The starting design was an 80-residue minibinder set against a cytoplasmic protein from Bacillales.

Target sequence: MSTDTLERLYQLIAEKLVEIIPDEWKKIYLYAEILSDSRTIYFYYESQTLNRLVYSHNIPETYEVEESIYNDMLSELGQYFDALHAESKKISLEDWSSLTMYLDNTGKFSIDFDYKGKYKLGLGLQKVVWKYEVLGIYPSDEYYQKKLDDYLKNQEHN

Starting binder sequence: MSDFSDVTFSDAQSELLRRMARNGASREELLAQLRRFFPNALRAVVRESPSGDLWLLASASKRDPKTNKRRVEFLNLPKN

In silico complex, binder last:
Amino acid sequence: MSTDTLERLYQLIAEKLVEIIPDEWKKIYLYAEILSDSRTIYFYYESQTLNRLVYSHNIPETYEVEESIYNDMLSELGQYFDALHAESKKISLEDWSSLTMYLDNTGKFSIDFDYKGKYKLGLGLQKVVWKYEVLGIYPSDEYYQKKLDDYLKNQEHN
Amino acid sequence: MSDFSDVTFSDAQSELLRRMARNGASREELLAQLRRFFPNALRAVVRESPSGDLWLLASASKRDPKTNKRRVEFLNLPKN
């Protein structure tokens, strides 16, 4: 019974994510962070029509989607991640704080649950680190270039 | 001993499972093959969606020691 709930949530998340994207895509990269008092969700996808990565929060501008419609769909996706976190905690699969999700157009779907608490880096640096580690994107801003380089240097010593 | 990627579907594994599904393999046959690919997975599940698609799931038994992350892998097999 309870394991069916997890599998259903995974399916709902994948289906909602596909619904949000008003385009054909090759691969989707999603970050979700669920804390006691906050939720952060964003993703990038490889657009087949635009032939580039598209940032999720640029969807309204990029495709002329009403911002309120996009925000509603993102909120629904967030509710599924809230439920996933709650169900994971309920059945003792450990209290993860964030995850990275990969979905490709061949039907492969991966979730990496993270327990290290990268949210402690602060919103700006956390996203910069994630974009570098997951997407291979080095920041263009010199302040964050230095912050990222320092972060990577510390990871080598650990 | 297993690393973070021990439940990751290779292209060859994915293609075999797709071929089995196209050829009418039962959910039990697909599950057996999934378990052969990932004998140490914490969970191995085959689930049918309302649309008739099959979802195969395997979850890693251990966290990756370098990253402290635990992986869950899925493969969606559409109904033709």

The binder's third strand lay along a strand of the target, with binder R70, V72, F74 and N76 forming backbone hydrogen bonds to target F113, I111, F109 and G107, respectively. From the first two strands, binder R43, R47, W55 and L57 covered the target's helical surface between T3 and A14. At one end of the paired strands, the binder's first helix reached target T106 and K108; at the other, a binder loop met target E94 and D114 through K116. All structures and outcomes here are computed predictions, unverified by measurement.

## Round 1: R63->N, R70->D, V72->S

With R63->N, R70->D and V72->S, the binder was predicted to hold more loosely than the starting design, which remained the running best. Binder R63 had formed a salt bridge with target E94, and binder V72 had rested against target F113. The variant could not be placed reliably. Losing positive charge near E94 or nonpolar surface near F113 may have hurt, but the substitutions could not be judged separately.

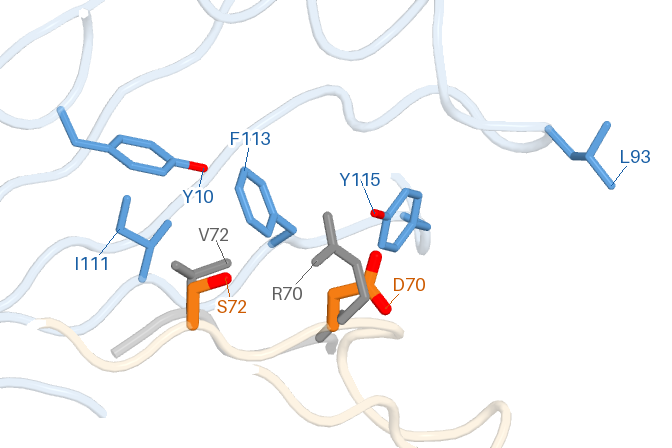
Binder R70->D and V72->S, with old side chains in gray and new ones in orange, beside target Y10, I111, F113 and Y115 in blue. Dashes in these pictures mark polar contacts in a single prediction; the discussion ignores those that don't recur across predictions.

## Round 2: L75->A

L75->A destabilized the modelled complex and was dropped. The leucine had leaned on target K108, whose long hydrocarbon stem offers a packing surface despite its charged tip. Alanine may have been too short to cover it, although the variant's position was uncertain.

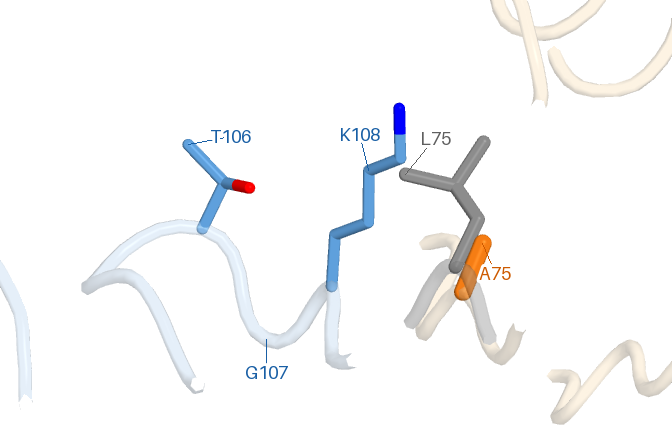
Binder L75->A beside target T106, G107 and K108.

## Round 3: K69->R

After K69->R, computed target engagement was comparable to the running best. In the binder's loop, lysine had touched target D114; arginine formed a salt bridge with it and also reached target D112 and F113. However, its positive charge still lay near target K118, and binder L75 lost contact with target K108. Gains and losses apparently balanced, and lysine stayed.

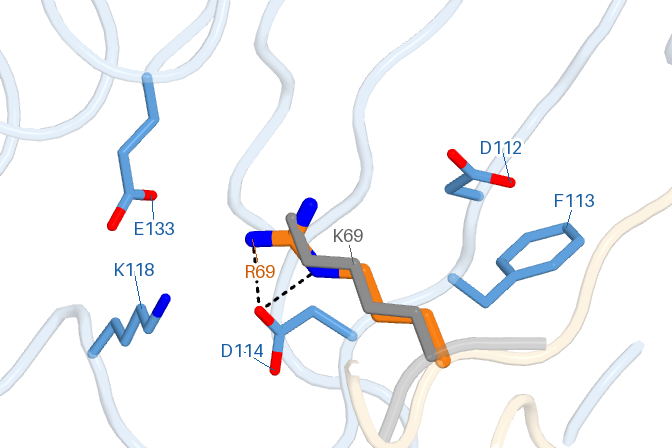
Binder K69->R near target D112, F113, D114 and K118.

## Round 4: N68->F, K69->Y, R70->V

Together, N68->F, K69->Y and R70->V were expected to lower affinity and were not kept. Where the loop entered the third strand, binder N68 had touched target K116 and binder K69 had touched target D114. No dependable pose emerged, but removing positive charges beside an acidic part of the target was one plausible cost.

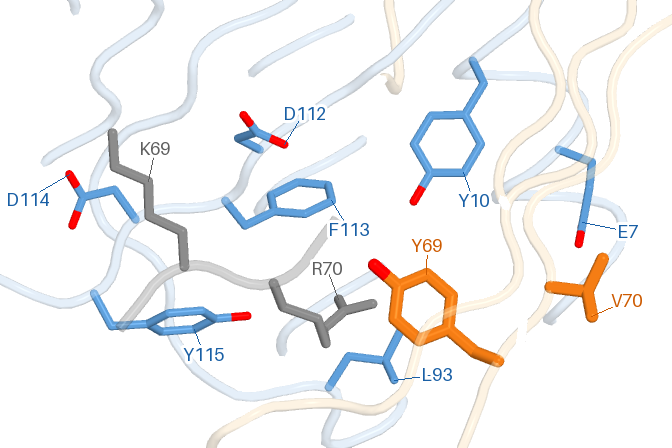
Binder K69->Y and R70->V, laid onto the earlier design's pose, near target L93, D112, F113, D114 and Y115.

## Round 5: D11->T

D11->T left predicted binding on par with the running best. The aspartate, in the binder's first helix, had formed a salt bridge with target K108, whereas threonine made no lasting contact. The bridge therefore seemed to contribute little, as often happens when water competes for both charges. The substitution was not carried forward.

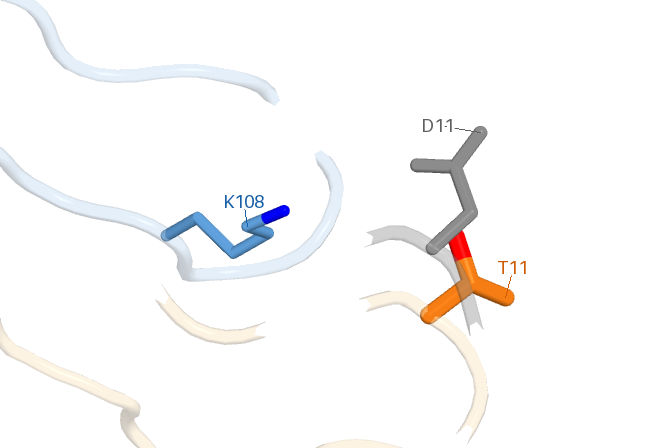
Binder D11->T beside target K108.

## Round 6: S10->A

S10->A left the computed stability of the complex about the same and was not adopted. This binder loop serine had only grazed target K108. The variant's placement was unclear, but the result suggested that the hydroxyl mattered little.

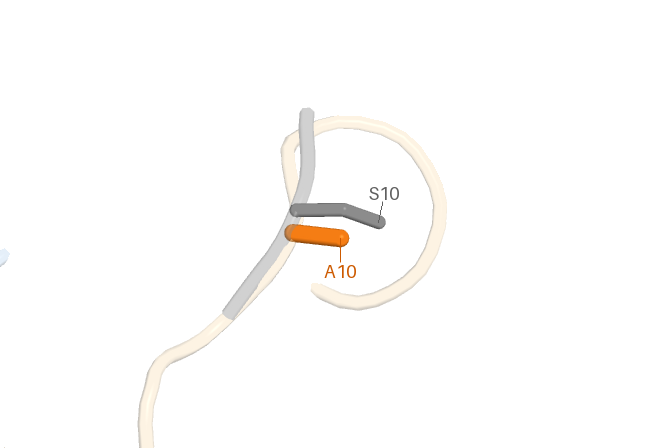
Binder S10->A, with no target residue close enough to be drawn.

## Round 7: L54->A, R70->A, V72->L

With L54->A, R70->A and V72->L, predicted engagement was similar to the running best, and none was retained. Binder L54, in the second strand, had no persistent target contact. Binder R70 had bonded to target F113 through its backbone, which alanine can also do, and leucine preserved the nonpolar character of binder V72. That could explain the tolerance, though the new contacts were unresolved.

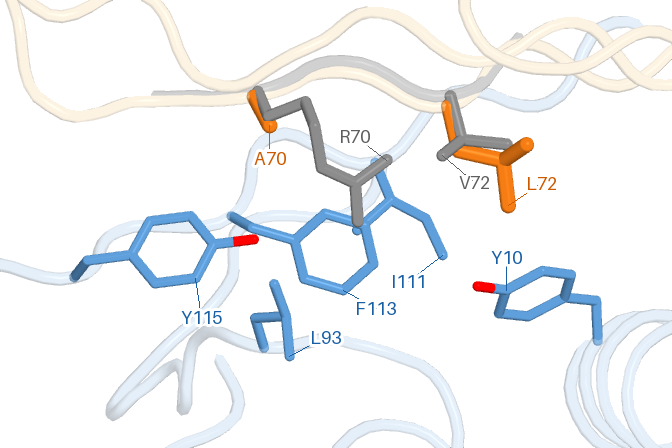
Binder V72->L and R70->A near target Y10, L93, I111 and F113.

## Round 8: E73->P, F74->Q, L75->Y

E73->P, F74->Q and L75->Y were expected to weaken binding and were discarded. In the middle of the third strand, binder E73 had hydrogen-bonded to target S110, while binder F74 had nestled against target Y10, F109 and I111. Proline tends to distort strands, and glutamine is a polar replacement at a hydrophobic patch. Either could have contributed, as could the bulkier tyrosine beside target K108; there was no trustworthy pose to consult.

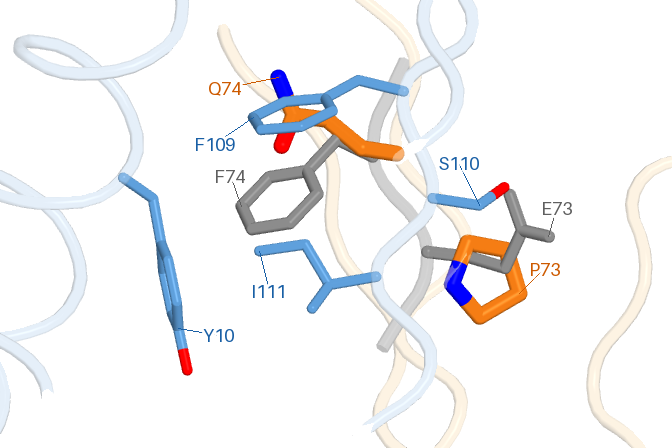
Binder F74->Q and E73->P, laid onto the earlier design's pose, beside target Y10, F109, S110 and I111.

## Round 9: R18->F, R71->Y, E73->M

The binder carrying R18->F, R71->Y and E73->M was predicted to bind less tightly than the running best and was set aside. Binder R18 had hydrogen-bonded to target T106, binder R71 had paired with the charge of target D112, and binder E73 had bonded to target S110. More hydrophobic side chains may have suited these polar partners poorly, but where they settled could not be established.

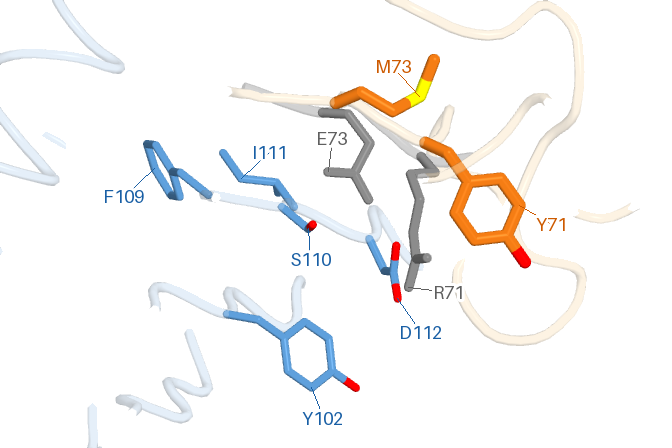
Binder R71->Y and E73->M, laid onto the earlier design's pose, near target Y102, S110 and D112.

## Round 10: F74->M

F74->M stabilized the modelled complex, and the variant became the running best. Methionine preserved the backbone bond to target F109 and the packing against target Y10 and F109. Contact with target I111 dropped away, as did that between binder W55 and target F109, so the contacts alone did not explain the gain. A flexible nonpolar chain may simply have fitted this patch more comfortably than a rigid ring.

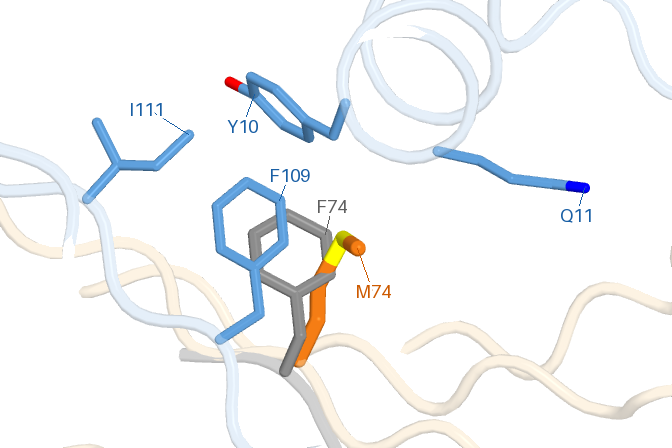
Binder F74->M beside target Y10, Q11, F109 and I111.

## Round 11: R43->E, W55->R, K69->R

R43->E, W55->R and K69->R sharply reduced predicted engagement and were rejected. Binder R43 had formed a salt bridge with target E7, which glutamate would tend to repel. Binder W55 had spread its ring over target Q11 and A14. No reliable structure was obtained, but K69->R had been neutral alone, so suspicion fell mainly on the two substitutions facing the target's helix.

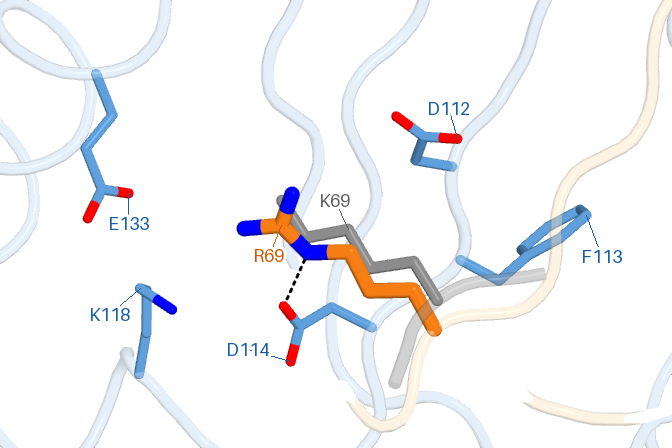
Binder K69->R beside target D112, F113, D114 and K118.

## Round 12: R71->H, V72->L, N76->P

R71->H, V72->L and N76->P were expected to lower affinity greatly, so the running best stood. Binder R71 had bridged to target D112, binder V72 had touched target Y10 and F113, and binder N76 had made a backbone bond with target G107. Proline lacks an amide hydrogen and might have loosened that end of the strand pairing. With the pose uncertain, this round could not single out a cause.

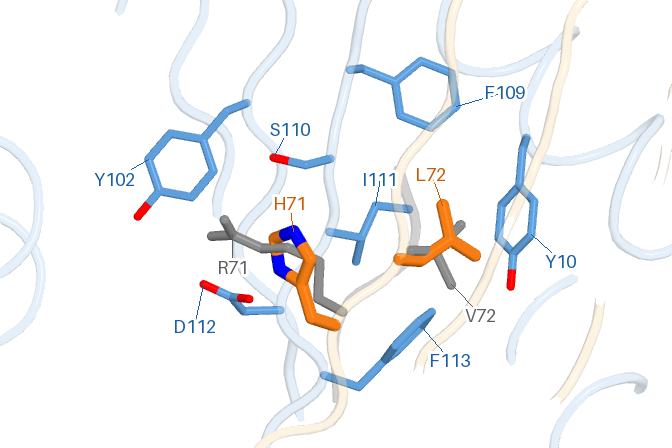
Binder V72->L and R71->H near target Y10, I111, D112 and F113.

## Round 13: S49->P

S49->P gave far looser predicted binding than the running best and was dropped. The serine had only brushed target Q11, so lost contact was an unlikely explanation. It did, however, belong to the binder's first strand. The variant could not be positioned with confidence, but proline may have distorted the sheet that presents other side chains to the target.

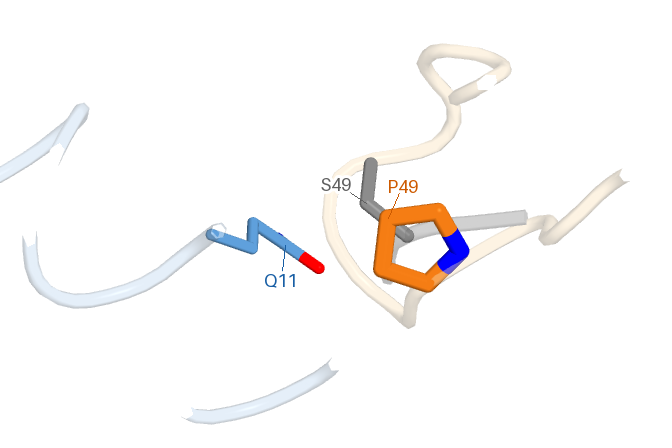
Binder S49->P beside target Q11.

## Round 14: R63->V

R63->V left the modelled complex about as stable as before and was not kept. Valine maintained the binder loop's contact with target Y115 but gave up the salt bridge to target E94. As with binder D11, a charge pair at the edge of the interface appeared dispensable.

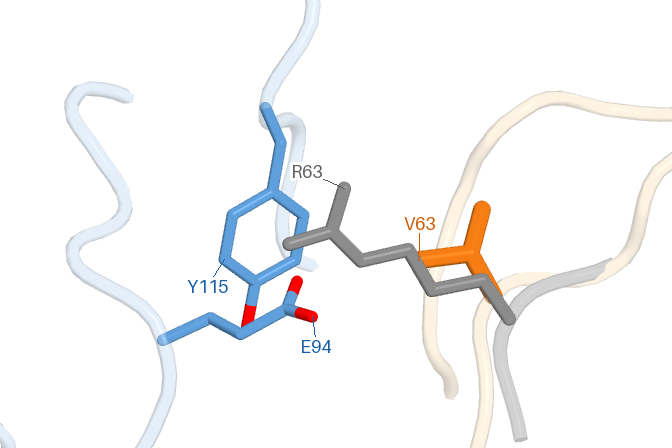
Binder R63->V beside target E94 and Y115.

## Round 15: R71->H

R71->H alone greatly improved computed engagement and joined M74 in the running best. On the third strand, the salt bridge to target D112 became a hydrogen bond. Elsewhere, binder R43 gained a bond to the backbone of target T3 and a salt bridge with target D4, while binder K69 and E73 lost touch with target D112 and S110, respectively.

The compact histidine may have let the binder settle differently while still offering the aspartate a polar partner, though these shifts did not clearly account for so large a gain. The same substitution had been present in round 12, showing how a combination can conceal a useful change.

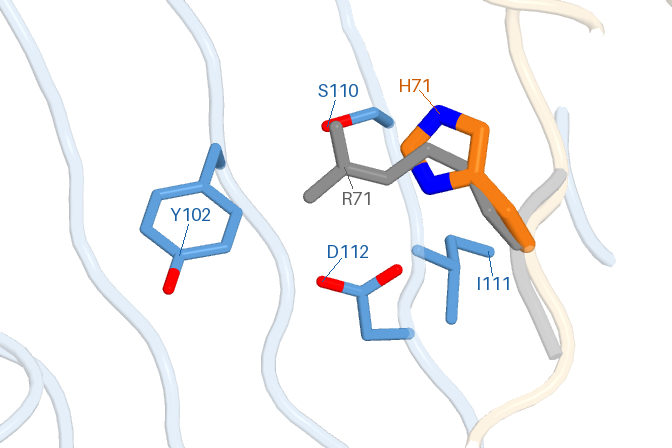
Binder R71->H near target Y102, S110, I111 and D112.

## Round 16: M74->F

The reversal M74->F was expected to cost a great deal of affinity, and methionine stayed. In this background, both residues touched target Y10, F109 and I111 and kept the backbone bond to F109. With phenylalanine, however, binder V72 lost target Y10, and binder R43 lost its bridge to target D4 and rearranged around target T3. The ring may have shifted the binder's seating, consistent with round 10.

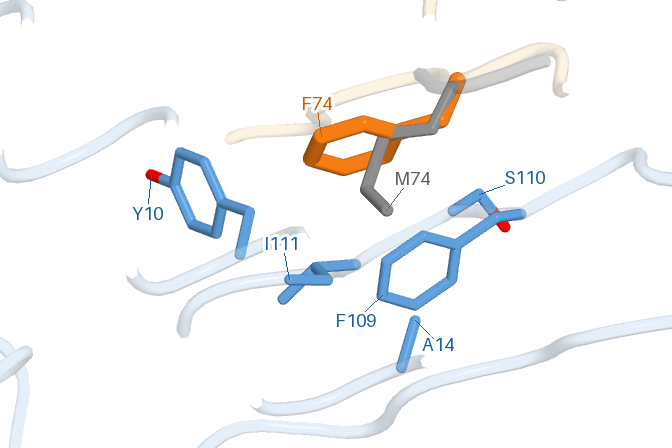
Binder M74->F beside target Y10, A14, F109 and I111.

## Round 17: S59->Y

With S59->Y, the binder was predicted to hold much more loosely than the running best. The second-strand serine had scarcely reached target E7. Tyrosine pressed against target L6, Y10 and L93 and hydrogen-bonded to E7 and Y10, but binder R18 lost its bonds to target T106 and binder R43 its bridge to target D4. The large ring may have acted as a wedge, making local contacts at the expense of the overall fit. Serine was retained.

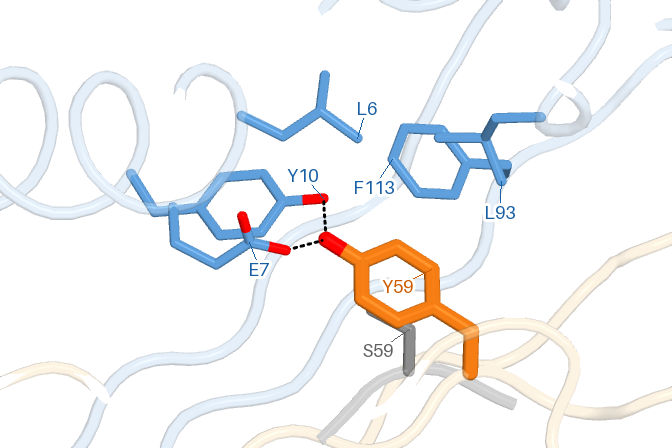
Binder S59->Y among target L6, E7, Y10, L93 and F113.

## Round 18: V45->R

V45->R destabilized the predicted complex and was not adopted. The first-strand valine had rested against target E7. Arginine formed a salt bridge there, as did binder R47, while binder R43 lost its packing on E7, its bridge to target D4 and its bond to the backbone of target T3. Neighboring arginines may have crowded one another around the same glutamate.

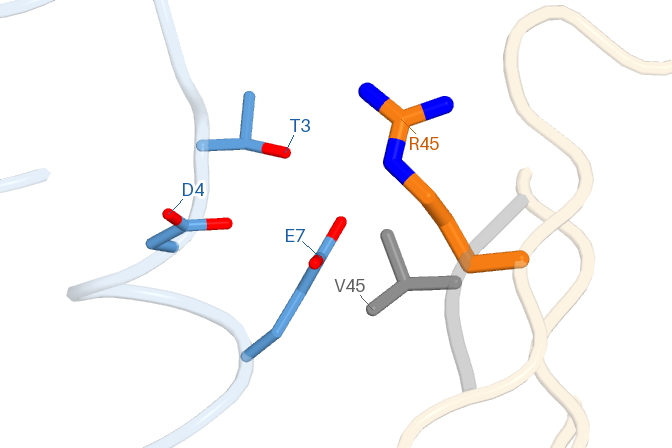
Binder V45->R near target T3, D4 and E7.

## Round 19: R47->F, R70->Y, N76->I

R47->F, R70->Y and N76->I improved predicted engagement, and all three entered the running best. Binder F47 lay against target E7 and Q11, giving up arginine's bridge to D4, hydrogen bond to Q11 and contact with R8. Binder Y70 exchanged a salt bridge with target E94 for packing against target L93, F113 and Y115. Binder I76 added packing on target G107 and F109, and both third-strand positions kept their backbone bonds.

Elsewhere, binder P50 met target R8 and binder W55 met target Y10, while binder R43 lost some contacts. Covering more nonpolar surface plausibly outweighed the lost charge pairs, but no single substitution could be credited.

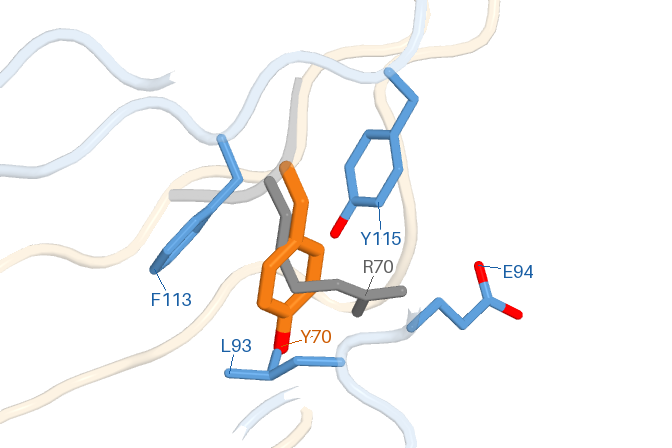
Binder R70->Y beside target L93, E94, F113 and Y115.

## The resulting design

The overall best was the design from round 19, carrying R47->F, R70->Y, R71->H, F74->M and N76->I. It was predicted to bind far better than the start, and its interface was modelled with confidence.

Final binder sequence: MSDFSDVTFSDAQSELLRRMARNGASREELLAQLRRFFPNALRAVVFESPSGDLWLLASASKRDPKTNKYHVEMLILPKN

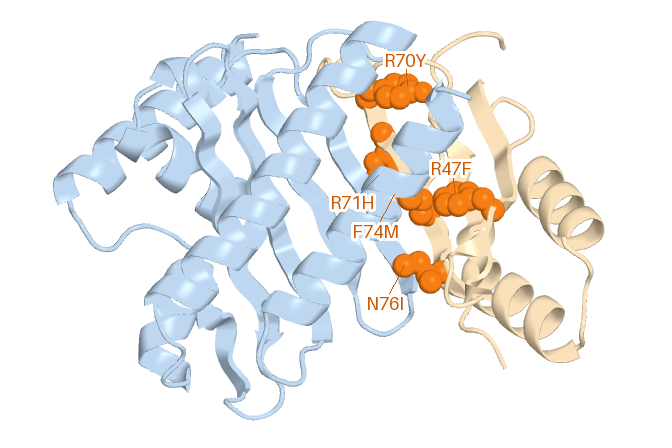
The whole final complex, with the target in pale blue, the binder in pale orange and the side chains that differ from the start as orange spheres.

## What the target wanted

The predictions favored a binder strand paired with target G107 through F113 by the backbones of binder positions 70, 72, 74 and 76. The clearest side-chain preferences were methionine over phenylalanine at 74, against target Y10, F109 and I111, and histidine over arginine at 71, facing target D112. Aromatic residues at binder 47 and 70 and isoleucine at 76 were favored as a group, and leucine was preferred to alanine at 75.

The best design also kept binder V72 against target F113, binder W55 and L57 on the target's helix, binder R43 near target E7 and binder R18 at target T106, although none was tested alone. The outlying salt bridges from binder D11 and R63 each appeared optional.

The predictions argued against proline in the binder's strands, most directly at 49, against a bulky ring at 59 and against another arginine at 45. Overall, they favored nonpolar packing that fitted around an intact strand pairing, and added contacts alone did not guarantee better predicted binding.